# Shaping a minibinder against cofilin

Target sequence, cofilin from Dikarya: MASGVTASEGCISVFNDLKLSRASKWILYKISNDNKEIIVQEKADPSSAKSNQEFFEEFTSKLPSDEPRYGVFDFEFEKEDGSGKRNRIVFVNWAPDSSKIKAKMVYSTSKDALRRGLVGVQIDVQATDHDEISYESVHEKCDKLR

Starting binder, 76 residues: DDDDKRDAIEDIFEALFKILRDSDDLAELANFYDRIFDNGIDDDIFDELEKFKDNLPRRGNEDAARQFAKLFRKLT

The site on cofilin centers on a helical stretch bearing I101, K102, K104, M105, V106, S108 and T109, offering hydrophobic side chains alongside positively charged lysines. Nearby lie cofilin's N-terminal M1, A2 and S3, and its A95, D97, S99, Q126 and T128. The binder faces this surface with helices 1 and 2.

All structures and outcomes here are model predictions, untested by experiment. Each step alters the best design so far, called the reference, and is compared with it. Substituted residues always belong to the binder, and the partners they touch to cofilin.

## Step 1: F17→I + R21→H + A27→Q + D34→E

In helix 1, F17 lies against I101, K104, M105 and S108, while R21 has no lasting partner. In helix 2, A27 grazes cofilin's N-terminus and T109, and D34 forms a salt bridge with K102.

The variant ranks lower and is dropped. It cannot be placed reliably on cofilin, so its contacts are unknown. Losing the broad aromatic ring at 17 is one plausible cause.

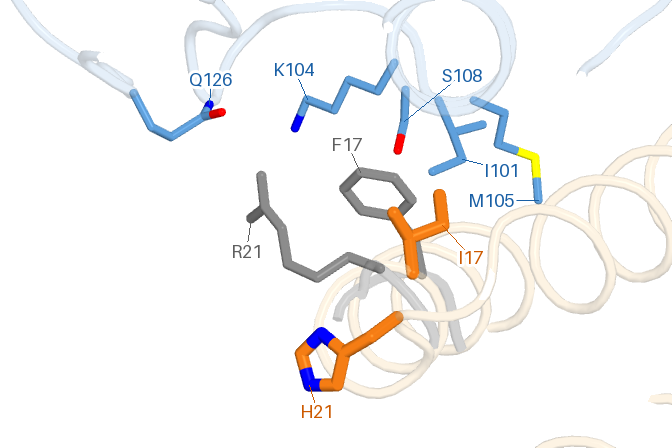
F17→I and R21→H near cofilin's I101, K104, M105, S108 and Q126, with old side chains gray, new ones orange and target residues blue. Throughout, dashed lines are the polar contacts of just the one model drawn; only those that persist from model to model count as bonds in the text.

## Step 2: F13→L + R21→M + D38→E

F13, in helix 1, brushes I101 and M105. R21 makes no regular contact, and D38 in helix 2 pairs with K102.

The predicted effect is negative, and the binding geometry becomes uncertain. These substitutions look mild, but a smaller residue at 13 or a longer acid at 38 could disturb the fit.

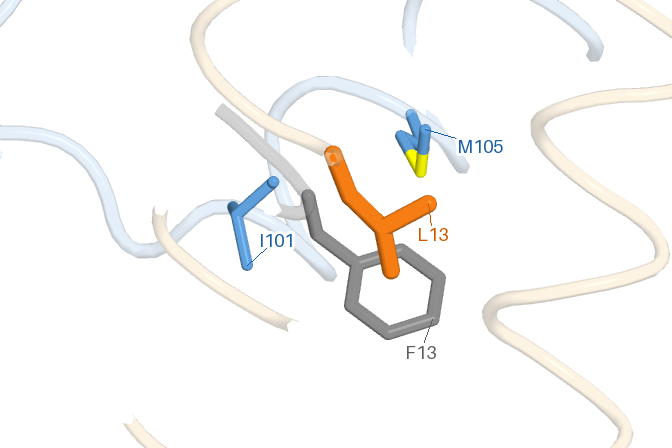
F13→L beside cofilin's I101 and M105.

## Step 3: F17→E + A30→V + Y33→R + D38→P

F17 covers I101, K104, M105 and S108. Along helix 2, A30 touches M105, Y33 rests against I101, K102 and M105, and D38 bridges to K102.

The calculation strongly disfavors this set and finds no dependable arrangement. Two aromatic rings give way to charges beside hydrophobic surface, while proline removes a salt bridge and may distort the helix. Any of these could contribute.

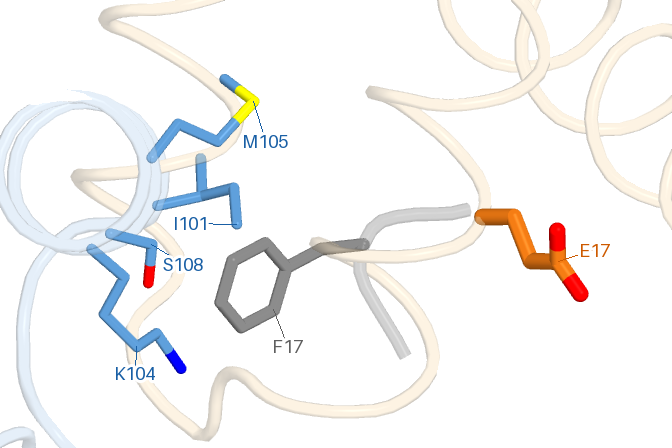
F17→E overlaid on the reference pose, with cofilin's I101, K104, M105 and S108.

## Step 4: F17→L + R21→L + L26→I + L29→D

F17 again starts against the cofilin helix, and R21 without a partner. In helix 2, L26 meets T109 and L29 meets M105.

This variant is predicted to bind worse, with no trustworthy placement. Aspartate beside a methionine may be costly, as may losing the ring at 17. The starting design remains the reference.

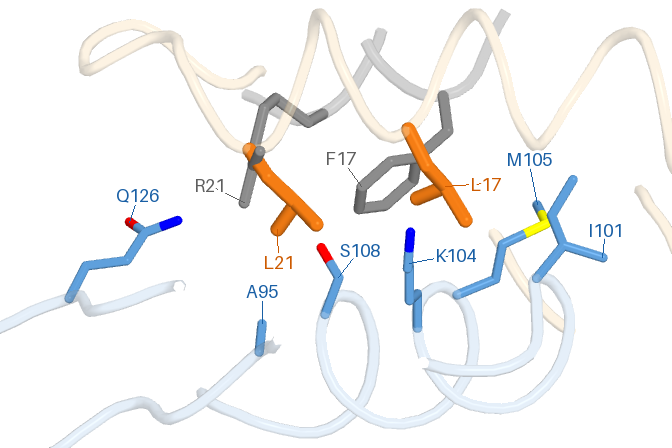
F17→L and R21→L near cofilin's I101, K104, M105, S108 and Q126.

## Step 5: F17→Y

A hydroxyl is added to the ring that contacts I101, K104, M105 and S108.

The substitution is predicted to be beneficial and enters the reference. Y17 stays against I101, K104 and M105 but no longer S108. No new hydrogen bond explains the gain; perhaps tyrosine preserves aromatic packing while its polar tip suits the edge of the patch.

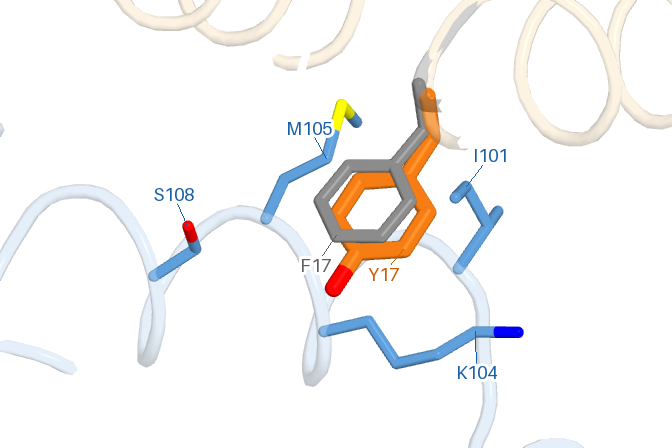
F17→Y among cofilin's I101, K104, M105 and S108.

## Step 6: D1→S + D24→P + L26→I + A27→Q

The binder's terminal D1 and its D24, early in helix 2, have no consistent partners. L26 now contacts M105 and T109, and A27 touches cofilin's M1.

The calculation favors the combination, and all four are kept. I26 lies against S108 and T109, and Q27 also reaches T109, while S1 and P24 remain unengaged. Better coverage around T109 may help, and proline can suit a helix's first turn. L26→I and A27→Q each appeared in a losing set earlier, showing how little a group's result says about one member.

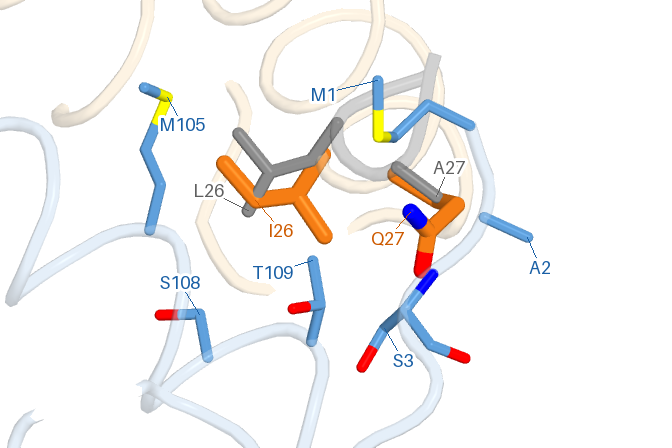
L26→I and A27→Q near cofilin's M1, A2, S3, M105, S108 and T109.

## Step 7: E10→K + E14→Q + Y17→H

All three sit in helix 1. E10 skims I101, E14 touches I101 and forms a salt bridge with K104, and Y17 now leans on I101 and K104.

The variant ranks far lower, despite new hydrogen bonds. Q14 bonds to K104 and the S99 backbone, and H17 to S108 and the K104 backbone. However, the salt bridge is gone, K10 has no partner, and binder Y33 loses M105. Hydrogen bonds may not compensate for removing negative charge near a lysine-bearing surface and shrinking the ring.

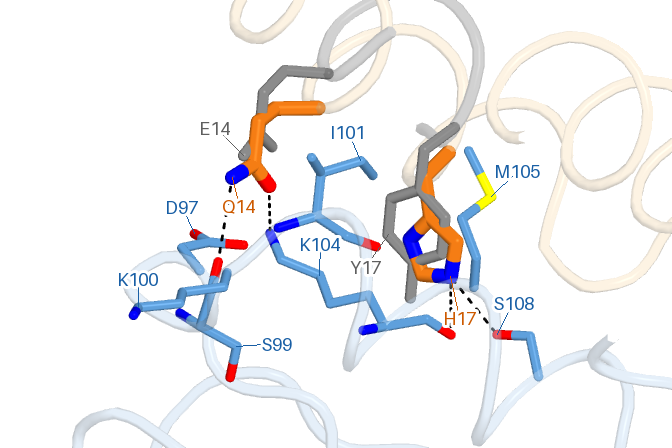
Y17→H and E14→Q near cofilin's S99, I101, K104, M105 and S108.

## Step 8: E14→N + Y17→D + R21→Y + I26→S

E14 and Y17 both engage I101 and K104. R21 lightly touches S108 and T128, and I26 sits against S108 and T109.

The predicted effect is strongly negative, leaving the complex poorly defined. Small polar residues at 14, 17 and 26 probably sacrifice both packing and the salt bridge.

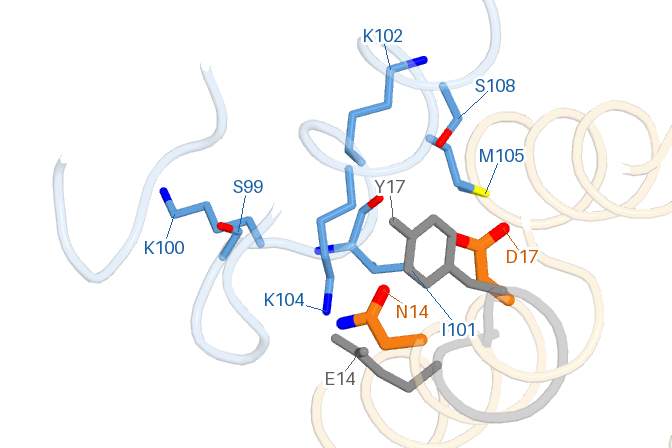
Y17→D and E14→N overlaid on the reference pose, near cofilin's S99, I101, K104 and M105.

## Step 9: Y17→D

This substitution alone replaces the ring lying against I101 and K104.

It is predicted to be highly deleterious, and no reliable placement emerges. It could therefore account for step 8 by itself. Although K104 is positive, a short acid probably cannot replace a ring that covers isoleucine and the lysine's hydrocarbon stem.

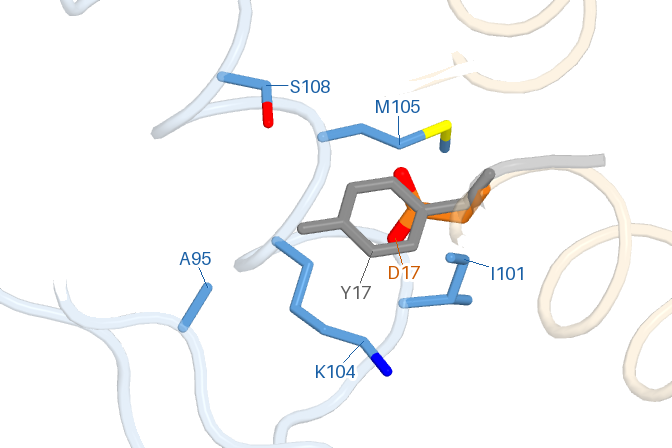
Y17→D overlaid on the reference pose, with cofilin's I101, K104, M105 and S108.

## Step 10: E10→I + Y17→F + A30→K

E10 grazes I101, Y17 contacts I101 and K104, and A30 faces M105.

The variant is predicted to bind much worse, and its position on cofilin is unresolved. Reverting to phenylalanine undoes an earlier gain, but the starting design accommodated that ring. A lysine pressed against M105 is a likely additional cost.

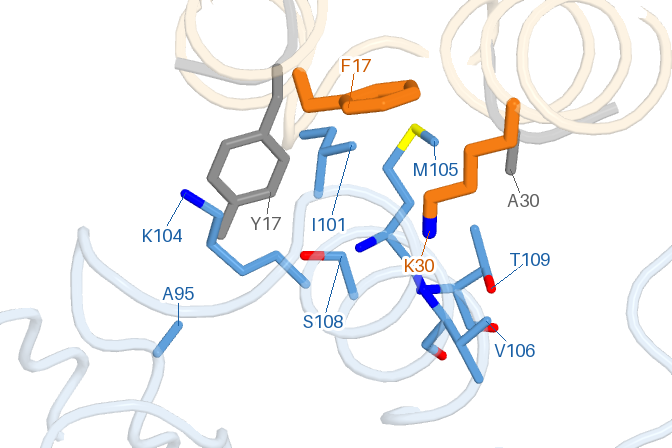
Y17→F and A30→K overlaid on the reference pose, near cofilin's I101, K104, M105, V106 and T109.

## Step 11: E14→L

E14 touches I101 and pairs its charge with K104.

Leucine is disfavored by the calculation. It still lies against K104, but loses the salt bridge and the I101 contact. This isolated change suggests that glutamate's charge and reach suit the position better than hydrophobic bulk.

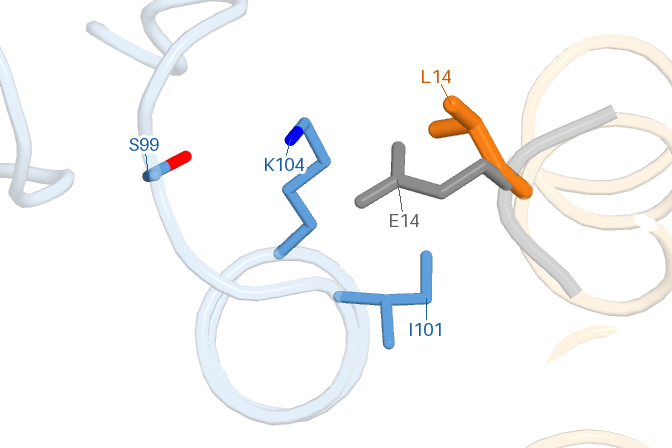
E14→L beside cofilin's S99, I101 and K104.

## Step 12: E14→Q + N31→V + Y33→I

E14 holds the K104 salt bridge. In helix 2, N31 brushes cofilin's M1 and A2, and Y33 spans I101, K102 and M105.

The set ranks much lower and yields no credible geometry. Neutralizing position 14 and removing the ring at 33 may both hurt, though their shares cannot be separated.

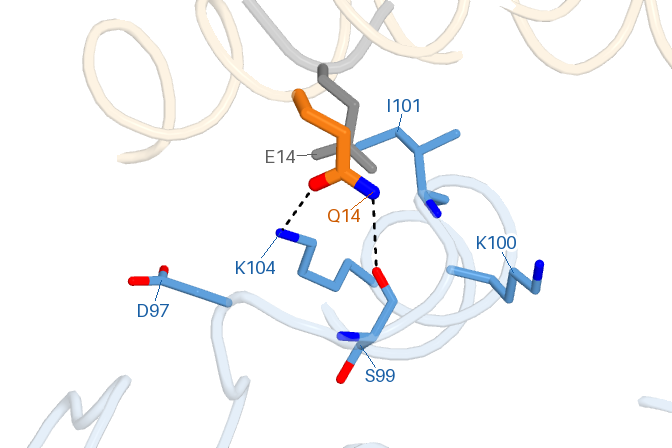
E14→Q near cofilin's D97, S99, K100, I101 and K104.

## Step 13: A30→L + F32→L + P57→K

A30 touches only M105. Neither F32 in helix 2 nor P57 in helix 3 regularly meets cofilin.

The predicted effect is positive, and this becomes the reference. L30 reaches M105, V106 and T109. Binder I26 also gains M105, and Q27 touches cofilin's A2 and hydrogen-bonds to its backbone. Leucine plausibly fills hydrophobic space that alanine left open. L32 and K57 remain off the interface but could contribute through the fold.

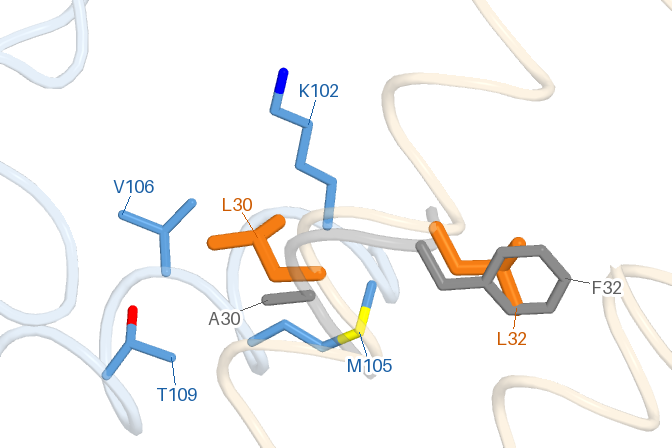
A30→L and F32→L with cofilin's K102, M105, V106 and T109.

## Step 14: N61→H

N61 lies in a binder loop without a cofilin partner.

The substitution is predicted to be neutral and is not kept. H61 is equally unengaged. Binder Q27 loses its hydrogen bond to cofilin's A2, which suggests that this bond matters little.

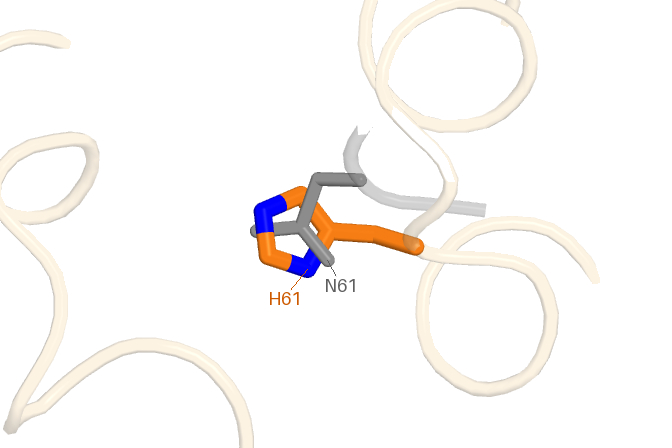
N61→H, with no target residue close enough to draw.

## Step 15: I36→V + T76→R

Neither I36 in helix 2 nor the terminal T76 makes lasting contact with cofilin.

The ranking is essentially unchanged, so the reference stands. The new side chains also stay clear of the target, consistent with their having little effect.

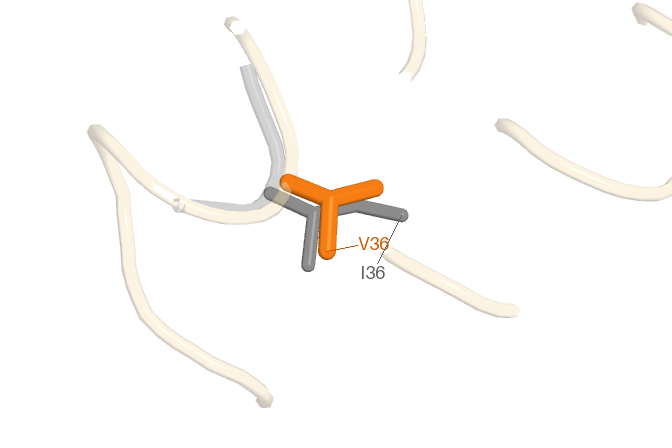
I36→V, with no target residue within drawing range.

## Step 16: A15→I + F68→V

A15 in helix 1 and F68 in helix 4 both lie outside the interface.

The pair ranks higher and is carried forward. Neither new residue engages cofilin, and binder Q27 loses its bond to the A2 backbone. The contacts do not explain the gain; altered packing within the binder is one possibility.

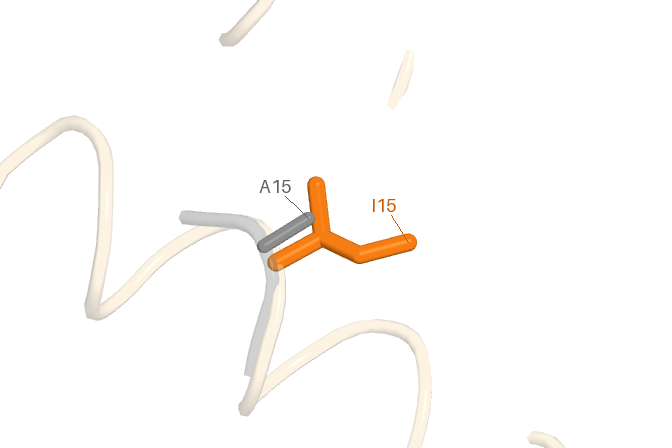
A15→I, with no target residue near enough to show.

## Step 17: L29→Y

L29, in helix 2, rests against M105.

Tyrosine is strongly disfavored, and the binder can no longer be placed with confidence. The larger, rigid ring with its polar tip probably fits poorly in a hydrophobic space suited to leucine.

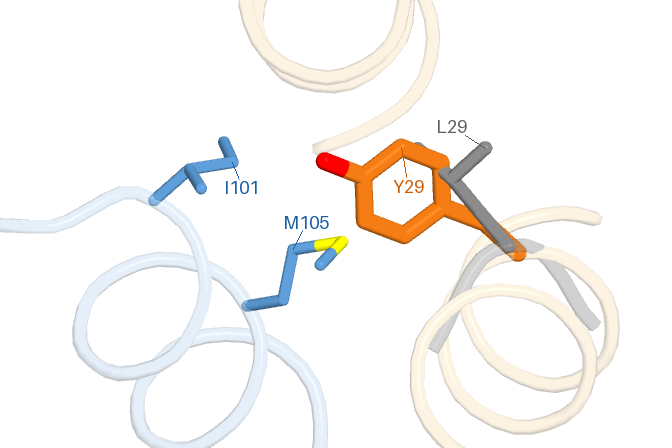
L29→Y overlaid on the reference pose, beside cofilin's I101 and M105.

## Step 18: R21→Q + I26→Q + L29→K + D34→E

R21 skims S108, Q126 and T128. I26 contacts M105 and T109, L29 contacts M105, and D34 pairs with K102.

This set is predicted to be very deleterious and is discarded, with no dependable pose. Polar and charged side chains at 26 and 29 likely disrupt the hydrophobic cluster around M105, although the other substitutions may contribute.

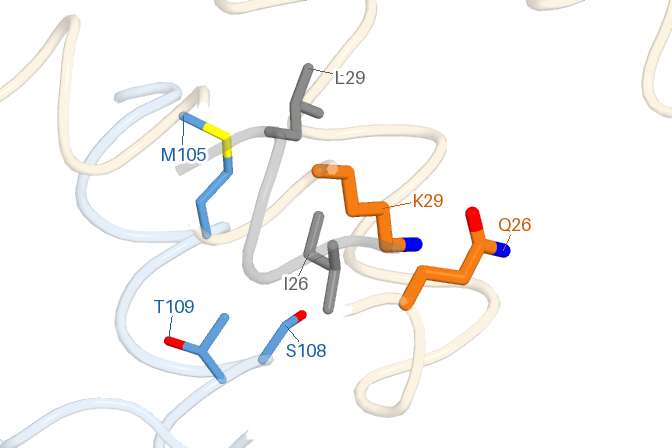
I26→Q and L29→K overlaid on the reference pose, with cofilin's M105, S108 and T109.

## What the predictions favor against cofilin

The best design is the reference from step 16, carrying D1→S + A15→I + F17→Y + D24→P + L26→I + A27→Q + A30→L + F32→L + P57→K + F68→V. It ranks far above the start, and its interface is predicted with confidence.

Final binder: SDDDKRDAIEDIFEILYKILRDSPDIQELLNLYDRIFDNGIDDDIFDELEKFKDNLKRRGNEDAARQVAKLFRKLT

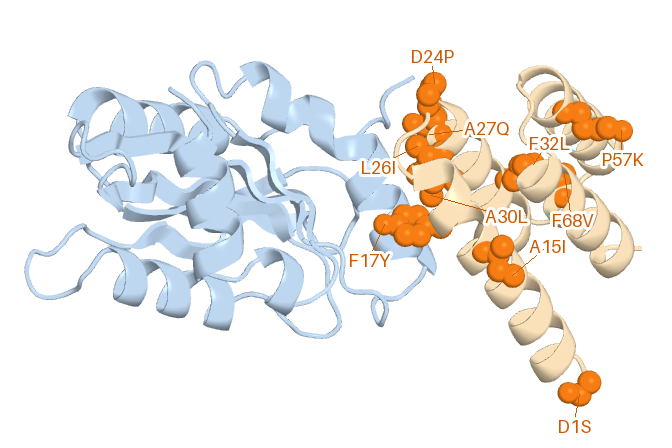
The final complex, with cofilin pale blue, the binder pale orange and side chains that differ from the start as orange spheres.

The predictions favor a hydrophobic cluster around cofilin's M105, built from binder F13, I26, L29, L30 and Y33. L30 extends it to V106 and T109, while Q27 touches T109 and hydrogen-bonds to cofilin's S3 backbone. Two tyrosines cover I101, with Y17 also against K104 and Y33 against K102. Acids complete the interface: E14 pairs with K104, and D34 and D38 with K102.

Single substitutions give the firmest guidance: tyrosine over phenylalanine or aspartate at 17, glutamate over leucine at 14, and leucine over tyrosine at 29. Grouped substitutions suggest, less certainly, keeping the ring at 33 and the aspartates at 34 and 38. The calculations argue against placing charges in the hydrophobic cluster, shrinking the aromatic side chains, or giving up the K104 salt bridge for extra hydrogen bonds.